# A nanobody against the phenylalanyl-tRNA synthetase alpha chain

The starting design is a 120-residue nanobody that rests on its target mainly through CDR3 and the neighbouring framework. The target is the phenylalanyl-tRNA synthetase alpha chain from Amycolatopsis, possibly just one domain of it.

Target: MSALPPVRRDLSIAVAAEDRAEDLGDRVRTALGEDADLVESVEIRHETPCAQLPQQALARLGAERHQKNLLVRLVLRPLDRTLSDAEANVLRDRAYAALHQGTEHQWSGSQPPQRKRGEAPGSRDSGFR

Starting nanobody: EVQLAESGGGLVEPGGSLRLSCAASGRISDITYLGWGRQAPGKQRELVATINSDGRTDYVDSVKGRFTISRDNAKNTVYLQMNSLKPEDTAVYYCNAVRPYGPNFFENSWGQGTQVTVSS

In silico complex, binder last:
Amino acid sequence: MSALPPVRRDLSIAVAAEDRAEDLGDRVRTALGEDADLVESVEIRHETPCAQLPQQALARLGAERHQKNLLVRLVLRPLDRTLSDAEANVLRDRAYAALHQGTEHQWSGSQPPQRKRGEAPGSRDSGFR
Amino acid sequence: EVQLAESGGGLVEPGGSLRLSCAASGRISDITYLGWGRQAPGKQRELVATINSDGRTDYVDSVKGRFTISRDNAKNTVYLQMNSLKPEDTAVYYCNAVRPYGPNFFENSWGQGTQVTVSS
Repeated sequence: MSALPPVRRDLSIAVAAEDRAEDLGDRVRTALGEDADLVESVEIRHETPCAQLPQQALARLGAERHQKNLLVRLVLRPLDRTLSDAEANVLRDRAYAALHQGTEHQWSGSQPPQRKRGEAPGSRDSGFR
Repeated sequence: EVQLAESGGGLVEPGGSLRLSCAASGRISDITYLGWGRQAPGKQRELVATINSDGRTDYVDSVKGRFTISRDNAKNTVYLQMNSLKPEDTAVYYCNAVRPYGPNFFENSWGQGTQVTVSS
């Protein structure tokens, strides 16, 4: 394991109810191609069946009641140099595009999710308070 | 941590009414939605009614017009008035609190549940 510090990014996504962390890890590594070796782990931090979400939450995700909402932590560990925040955000956005199965995309080309209150980034609005 | 305590369940005939109550206590300042879910035998638990801090309500289609969610902010209590009950409403009903963590993630807290049985 590299001695360089890891970079962590959290993603809020909608996926099929049967998807597991192994499935997500495989999808991220396939999507990242040459950068797959940077992926130390893809961890499910929390999951909620979409049938248990308020309607506004489903609308923001573009998700259906048969799916599930996951908070996923992407852990990137550089092998030979540090990753800038900009580089990590590109990798996060590519992972998001590969994982999210809802019709509303919030993280594509947007802000980092890493935050004190379990935060999600990226908004066309004035951001979150 | 939030604690949710439900009451008001029971046995009722089809067409009857029940009123469920849920007292919320503990860490309640960051709750964005209060609501009621239910779990029928062999089925997934689902939200059926929610109310946000502005008083806006949402219902699943199967209960619209029959169920009414309301809240008493002074008592930190949420209610579900269930009218015109049908056998398919038979379920364990759970009080629910929802916190948003960031723009698209939501975490649920649930009470212990109260049984509602609609049977002749």

Numbering runs sequentially along each chain and follows no antibody scheme. In CDR3, F105 lies against the target's strand residues H46, N69, L70 and L71, while F106 meets its L53 and A57. The nanobody's Y33, L47 and V98 gather around the target's P54, which leads into a helix, and framework E46 forms a salt bridge with the target's R65.

All structures and changes in binding here are predictions, and none has been measured. Each candidate is made from, and compared with, the best design so far, called the reference.

## F105L

The nanobody's F105 covers the strand residues just described and makes a backbone hydrogen bond to the target's S12. With F105L in place, predicted binding is about the same as for the reference.

Leucine keeps only the contacts with the target's H46 and L71. A smaller hydrophobic group apparently suffices here, but it brings no gain, so phenylalanine stays.

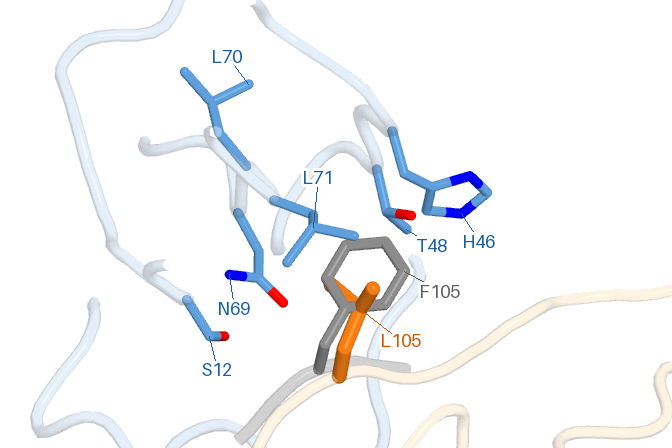
F105L beside the target's S12, H46, N69 and L71, with the old side chain gray, the new one orange and target residues blue. Here and below, any dashes link polar atoms that lie close in one sampled model; only those that persist from model to model count as bonds in the text.

## Y101V/N104F

Both mutations are in CDR3, where Y101 has no lasting target contact and N104 hydrogen-bonds to the target's S12, through backbone, and to its R60. The variant's predicted affinity comes out behind the reference.

The complex cannot be modelled reliably. Phenylalanine may be too bulky at 104, or a branched valine may disturb the loop, but the two effects cannot be separated. Neither is kept.

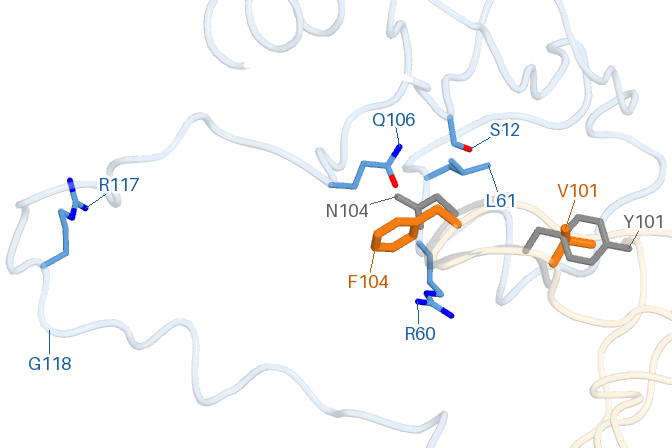
N104F and Y101V, with the target's S12, R60, L61 and Q106.

## P103L/N108E

In CDR3, P103 makes no persistent contact, whereas N108 hydrogen-bonds to the backbone of the target's Q52. With P103L/N108E, affinity is expected to fall sharply.

Again there is no trustworthy placement. Losing proline could loosen the loop, and glutamate lacks asparagine's hydrogen-bond donor; either might be responsible. The reference stands.

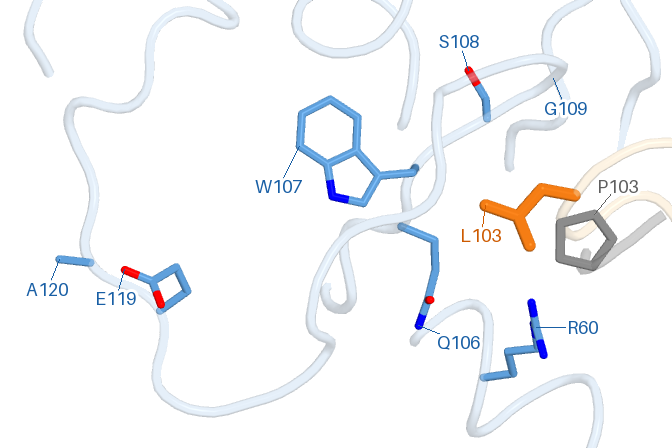
P103L, with the target's R60, Q106 and W107.

## D58E

The nanobody's D58, in CDR2, leans on the target's Q55 at the start of the helix. Under D58E, modelled binding is better, and this candidate becomes the reference.

Glutamate lies against the target's Q55 and Q56, hydrogen-bonding to the backbone of both and to the Q56 side chain. A helix's first turn exposes backbone NH groups that suit a carboxylate, and the extra methylene probably brings them within reach.

Elsewhere, the nanobody's F105 gains contact with the target's T48, F106 a backbone bond to N69, and N108 a bond to Q52. Its Y33 loses the hydrogen bond to the target's Q56, and its E46 lets go of A51 and R65, so that salt bridge seems dispensable.

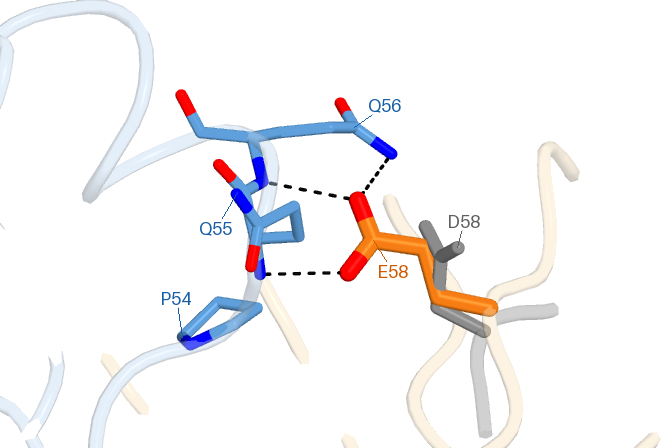
D58E beside the target's P54, Q55 and Q56.

## F106L

The nanobody's F106 touches the target's L53 and A57 and makes backbone hydrogen bonds to its T48 and N69. With F106L in place, computed binding is about level with the reference.

Leucine retains the target's A57 and the T48 bond but loses L53 and N69, while the nanobody's N104 loses contact with the target's Q106. Its hydrophobic bulk may be just enough to compensate. Phenylalanine stays.

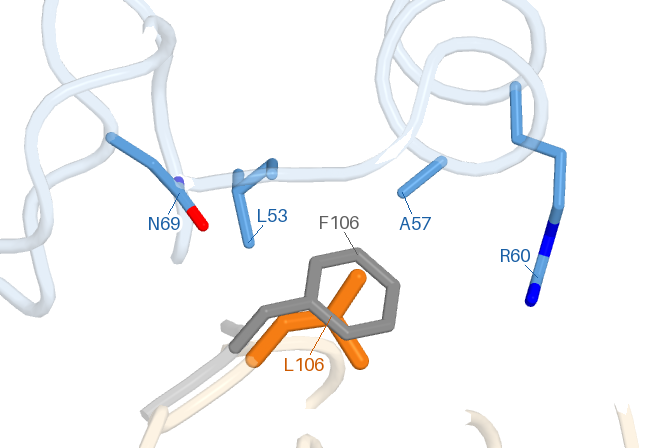
F106L with the target's L53, A57, R60 and N69.

## N104L

In the current reference, CDR3's N104 hydrogen-bonds to the target's R60 and Q106 and rests against the latter. The predicted affinity of N104L comes out ahead, making it the new reference, with D58E retained.

Leucine nestles among the target's R60, L61 and Q106, and the nanobody's W110 gains a hydrogen bond to the target's Q52. Covering L61 and the aliphatic stems of its polar neighbours is probably worth more than asparagine's hydrogen bonds, which compete with water.

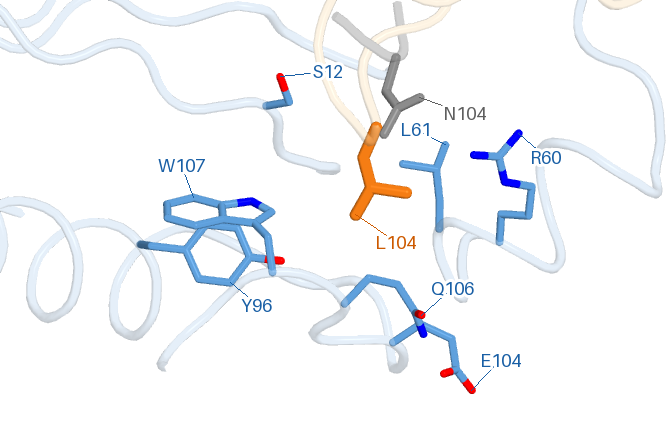
N104L with the target's R60, L61 and Q106.

## E58T/R99T

The nanobody's E58 holds the target's Q55 and Q56, while R99 in CDR3 has no regular partner on the target. With E58T/R99T, affinity is expected to decrease substantially.

T58 only grazes the target's Q56, and T99 makes no lasting contact. The nanobody's N108 and W110 lose their hydrogen bonds to the target's Q52, although V98 gains contact with P54. Threonine is probably too short to replace the glutamate, but R99T may contribute too. Both are discarded.

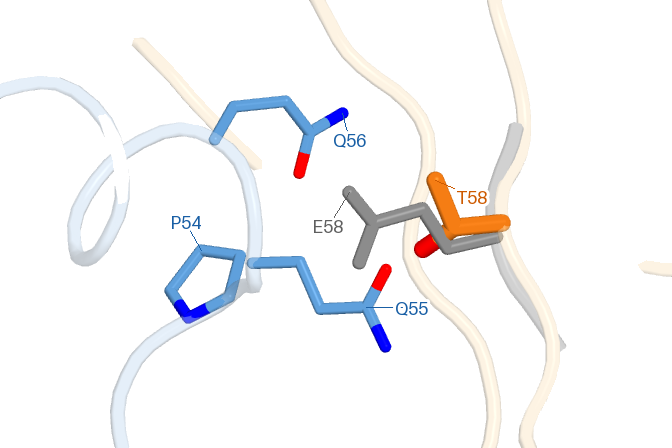
E58T beside the target's P54, Q55 and Q56.

## N108M

CDR3's N108 sits against the target's T48 and hydrogen-bonds to its Q52. Under N108M, predicted binding is much worse, and the mutation is dropped.

No dependable complex emerges. Methionine is longer and has no amide, so this position likely needs a compact hydrogen-bonding group. The earlier candidate containing N108E is consistent with that.

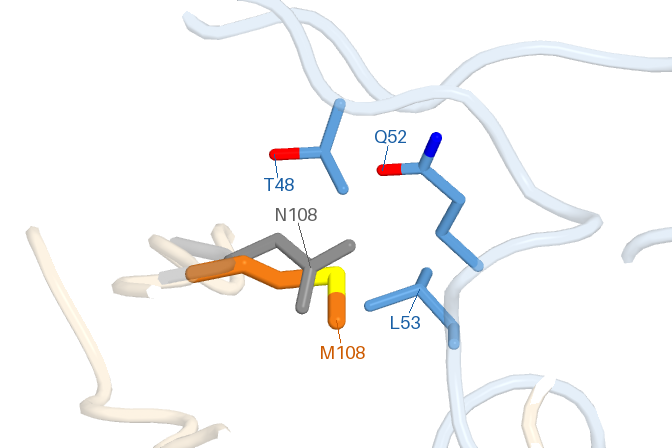
N108M with the target's T48, Q52 and L53.

## R99I/F106L

The nanobody's R99 has no stable target contact. Its F106 now touches the target's L53, A57, R60 and L61, with backbone bonds to T48 and N69. With R99I/F106L in place, modelled binding is far weaker than for the reference.

The placement is too uncertain to read contacts from. F106L alone was tolerated, which casts suspicion on R99I, perhaps through the loop's shape. However, that was before N104L, and phenylalanine may matter more now. Neither mutation is kept.

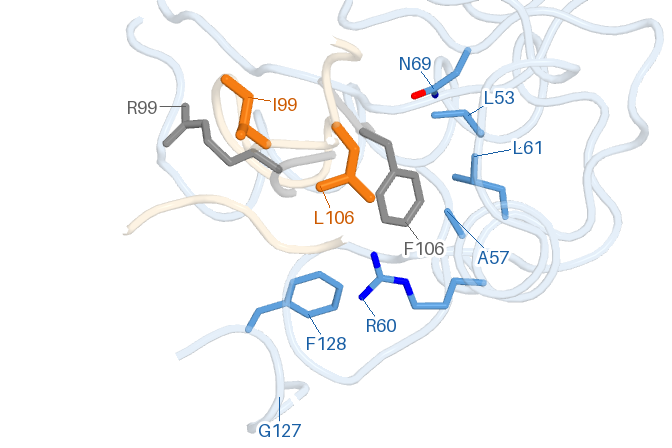
F106L and R99I, with the target's L53, A57, R60, L61 and N69.

## F106Q

This candidate changes only the nanobody's F106, which sits between the target's L53 and the helix face formed by A57, R60 and L61. The predicted affinity of F106Q comes out far behind the reference, which stands.

The complex is again poorly defined. Putting an amide on this largely nonpolar patch probably costs hydration without returning comparable packing.

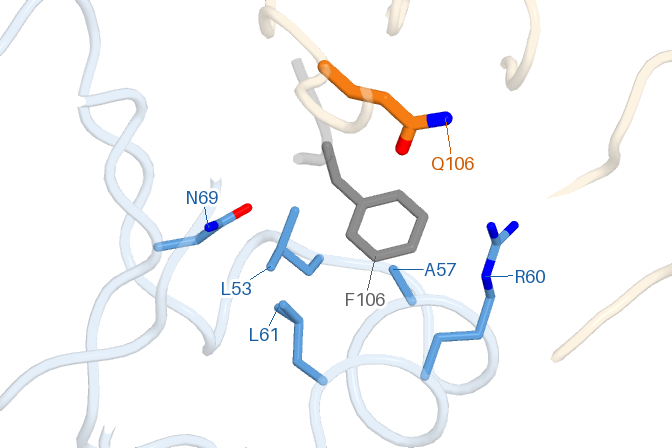
F106Q with the target's L53, A57, R60 and L61.

## F106R

The same phenylalanine, with the same contacts, is replaced by arginine. With F106R, affinity is expected to drop steeply, and the reference is unchanged.

There is no reliable binding geometry. Arginine would bring a positive charge onto a greasy surface beside the target's R60. Together with the glutamine and leucine results, this suggests that position 106 needs hydrophobic character.

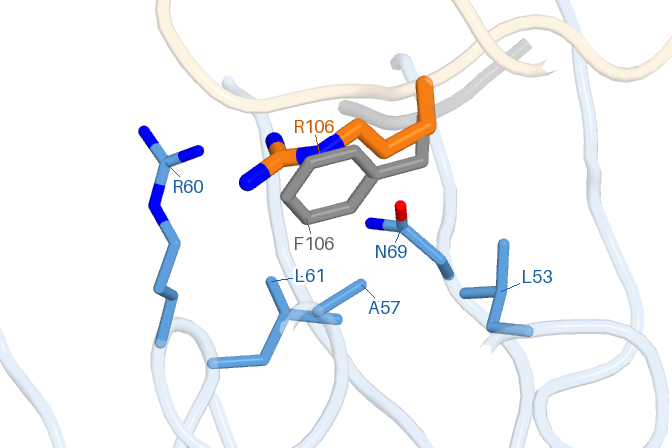
F106R laid onto the earlier design's pose, with the target's L53, A57, R60 and L61.

## N52D/L104N

The nanobody's N52, in CDR2, hydrogen-bonds to the target's Q56, and its L104 contacts the target's R60, L61 and Q106. Under N52D/L104N, computed binding is much worse, so neither is adopted.

D52 merely brushes the target's Q56, N104 is left with a backbone bond to S12, and the nanobody's W110 loses its bond to the target's Q52. Undoing N104L presumably accounts for part of the loss. Aspartate may add to it by replacing a donor with a second negative charge near the nanobody's E58.

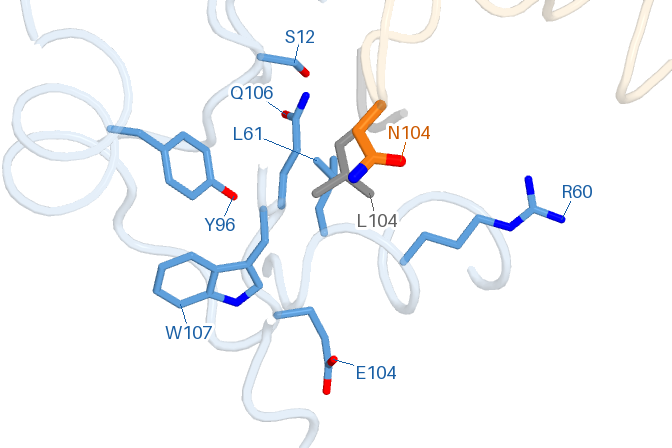
L104N with the target's S12, R60, L61 and Q106.

## R27E

R27, in CDR1, makes no consistent contact with the target. With R27E in place, predicted binding is essentially that of the reference.

Glutamate finds no partner either, so charge here seems to matter little. The nanobody's pose shifts, which the contacts do not explain. Arginine stays.

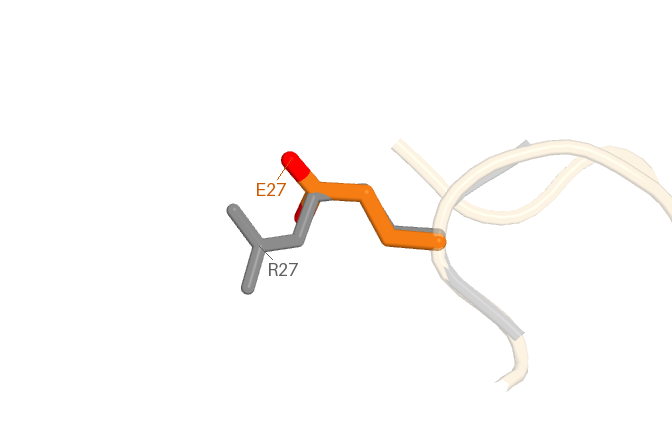
R27E, with the old binder laid onto the new pose and no target residue close enough to draw.

## E58Y

The nanobody's E58 hydrogen-bonds to the backbone of the target's Q55 and Q56 and to the Q56 side chain. The modelled affinity of E58Y comes out far behind, and glutamate is retained.

Tyrosine keeps only a contact with the target's Q55, and the nanobody's N52 loses its bond to Q56. Taken with aspartate and threonine, this suggests that the site wants both reach and a carboxylate.

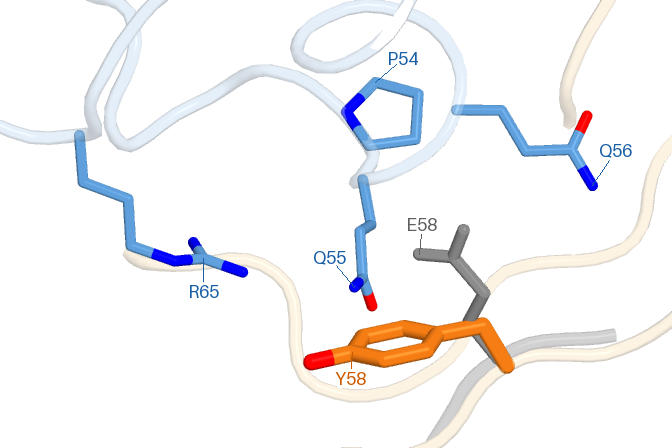
E58Y beside the target's P54, Q55, Q56 and R65.

## Y33F/G102A

Y33, in CDR1, lies against the target's P54, Q56 and A57, while G102 in CDR3 has no sustained contact. With Y33F/G102A, affinity is expected to increase markedly, and both mutations are carried forward.

F33 keeps the same neighbours, and A102 reaches the target's L71. The nanobody's Y101 gains a hydrogen bond to the target's H46, while E58 loses its packing against Q56. The tyrosine hydroxyl had already lost its target partner, so removing it may ease burial; alanine may stiffen the loop while adding nonpolar contact. Neither can be credited separately.

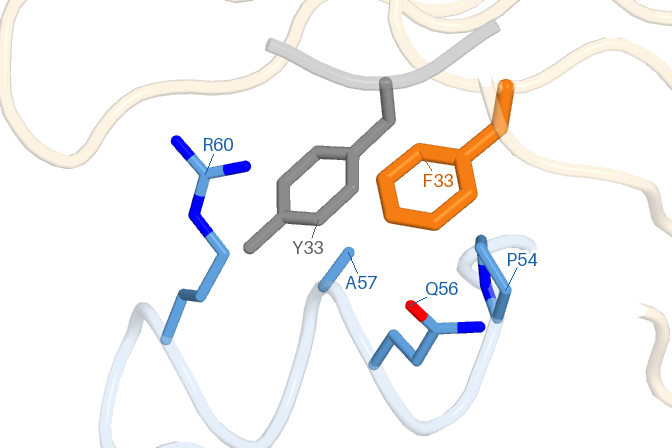
Y33F with the target's P54, Q56, A57 and R60.

## The resulting design

The best design is Y33F/D58E/G102A/N104L. It is predicted to bind far better than the start, with a confidently modelled interface.

Final nanobody: EVQLAESGGGLVEPGGSLRLSCAASGRISDITFLGWGRQAPGKQRELVATINSDGRTEYVDSVKGRFTISRDNAKNTVYLQMNSLKPEDTAVYYCNAVRPYAPLFFENSWGQGTQVTVSS

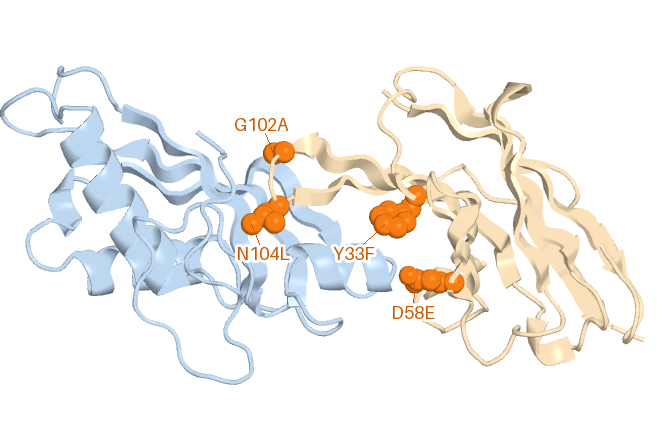
The whole final complex, with the target pale blue, the nanobody pale orange and side chains that differ from the start as orange spheres.

## What this target wants

The predictions favor a hydrophobic CDR3 spanning helix and strands. Leucine at the nanobody's 104 covers the target's L61, and phenylalanine at 106 covers L53, A57, R60 and L61. Position 105, over the target's H46 and L71, took phenylalanine or leucine in the starting design. F33 against the target's P54 and A102 against its L71 are favored as a pair.

Around this core, they favor well-placed polar groups: glutamate at 58 for the start of the target's helix, and asparagine at 108 for its Q52. The nanobody's N52 and W110 add hydrogen bonds to the target's Q56 and Q52, respectively.

They disfavor polar or charged side chains at 106, shorter or aromatic ones at 58, and methionine at 108. Changes to the nanobody's N52, R99, Y101 and P103 appear only in pairs predicted to weaken binding, so they call for caution, although their individual effects remain unknown.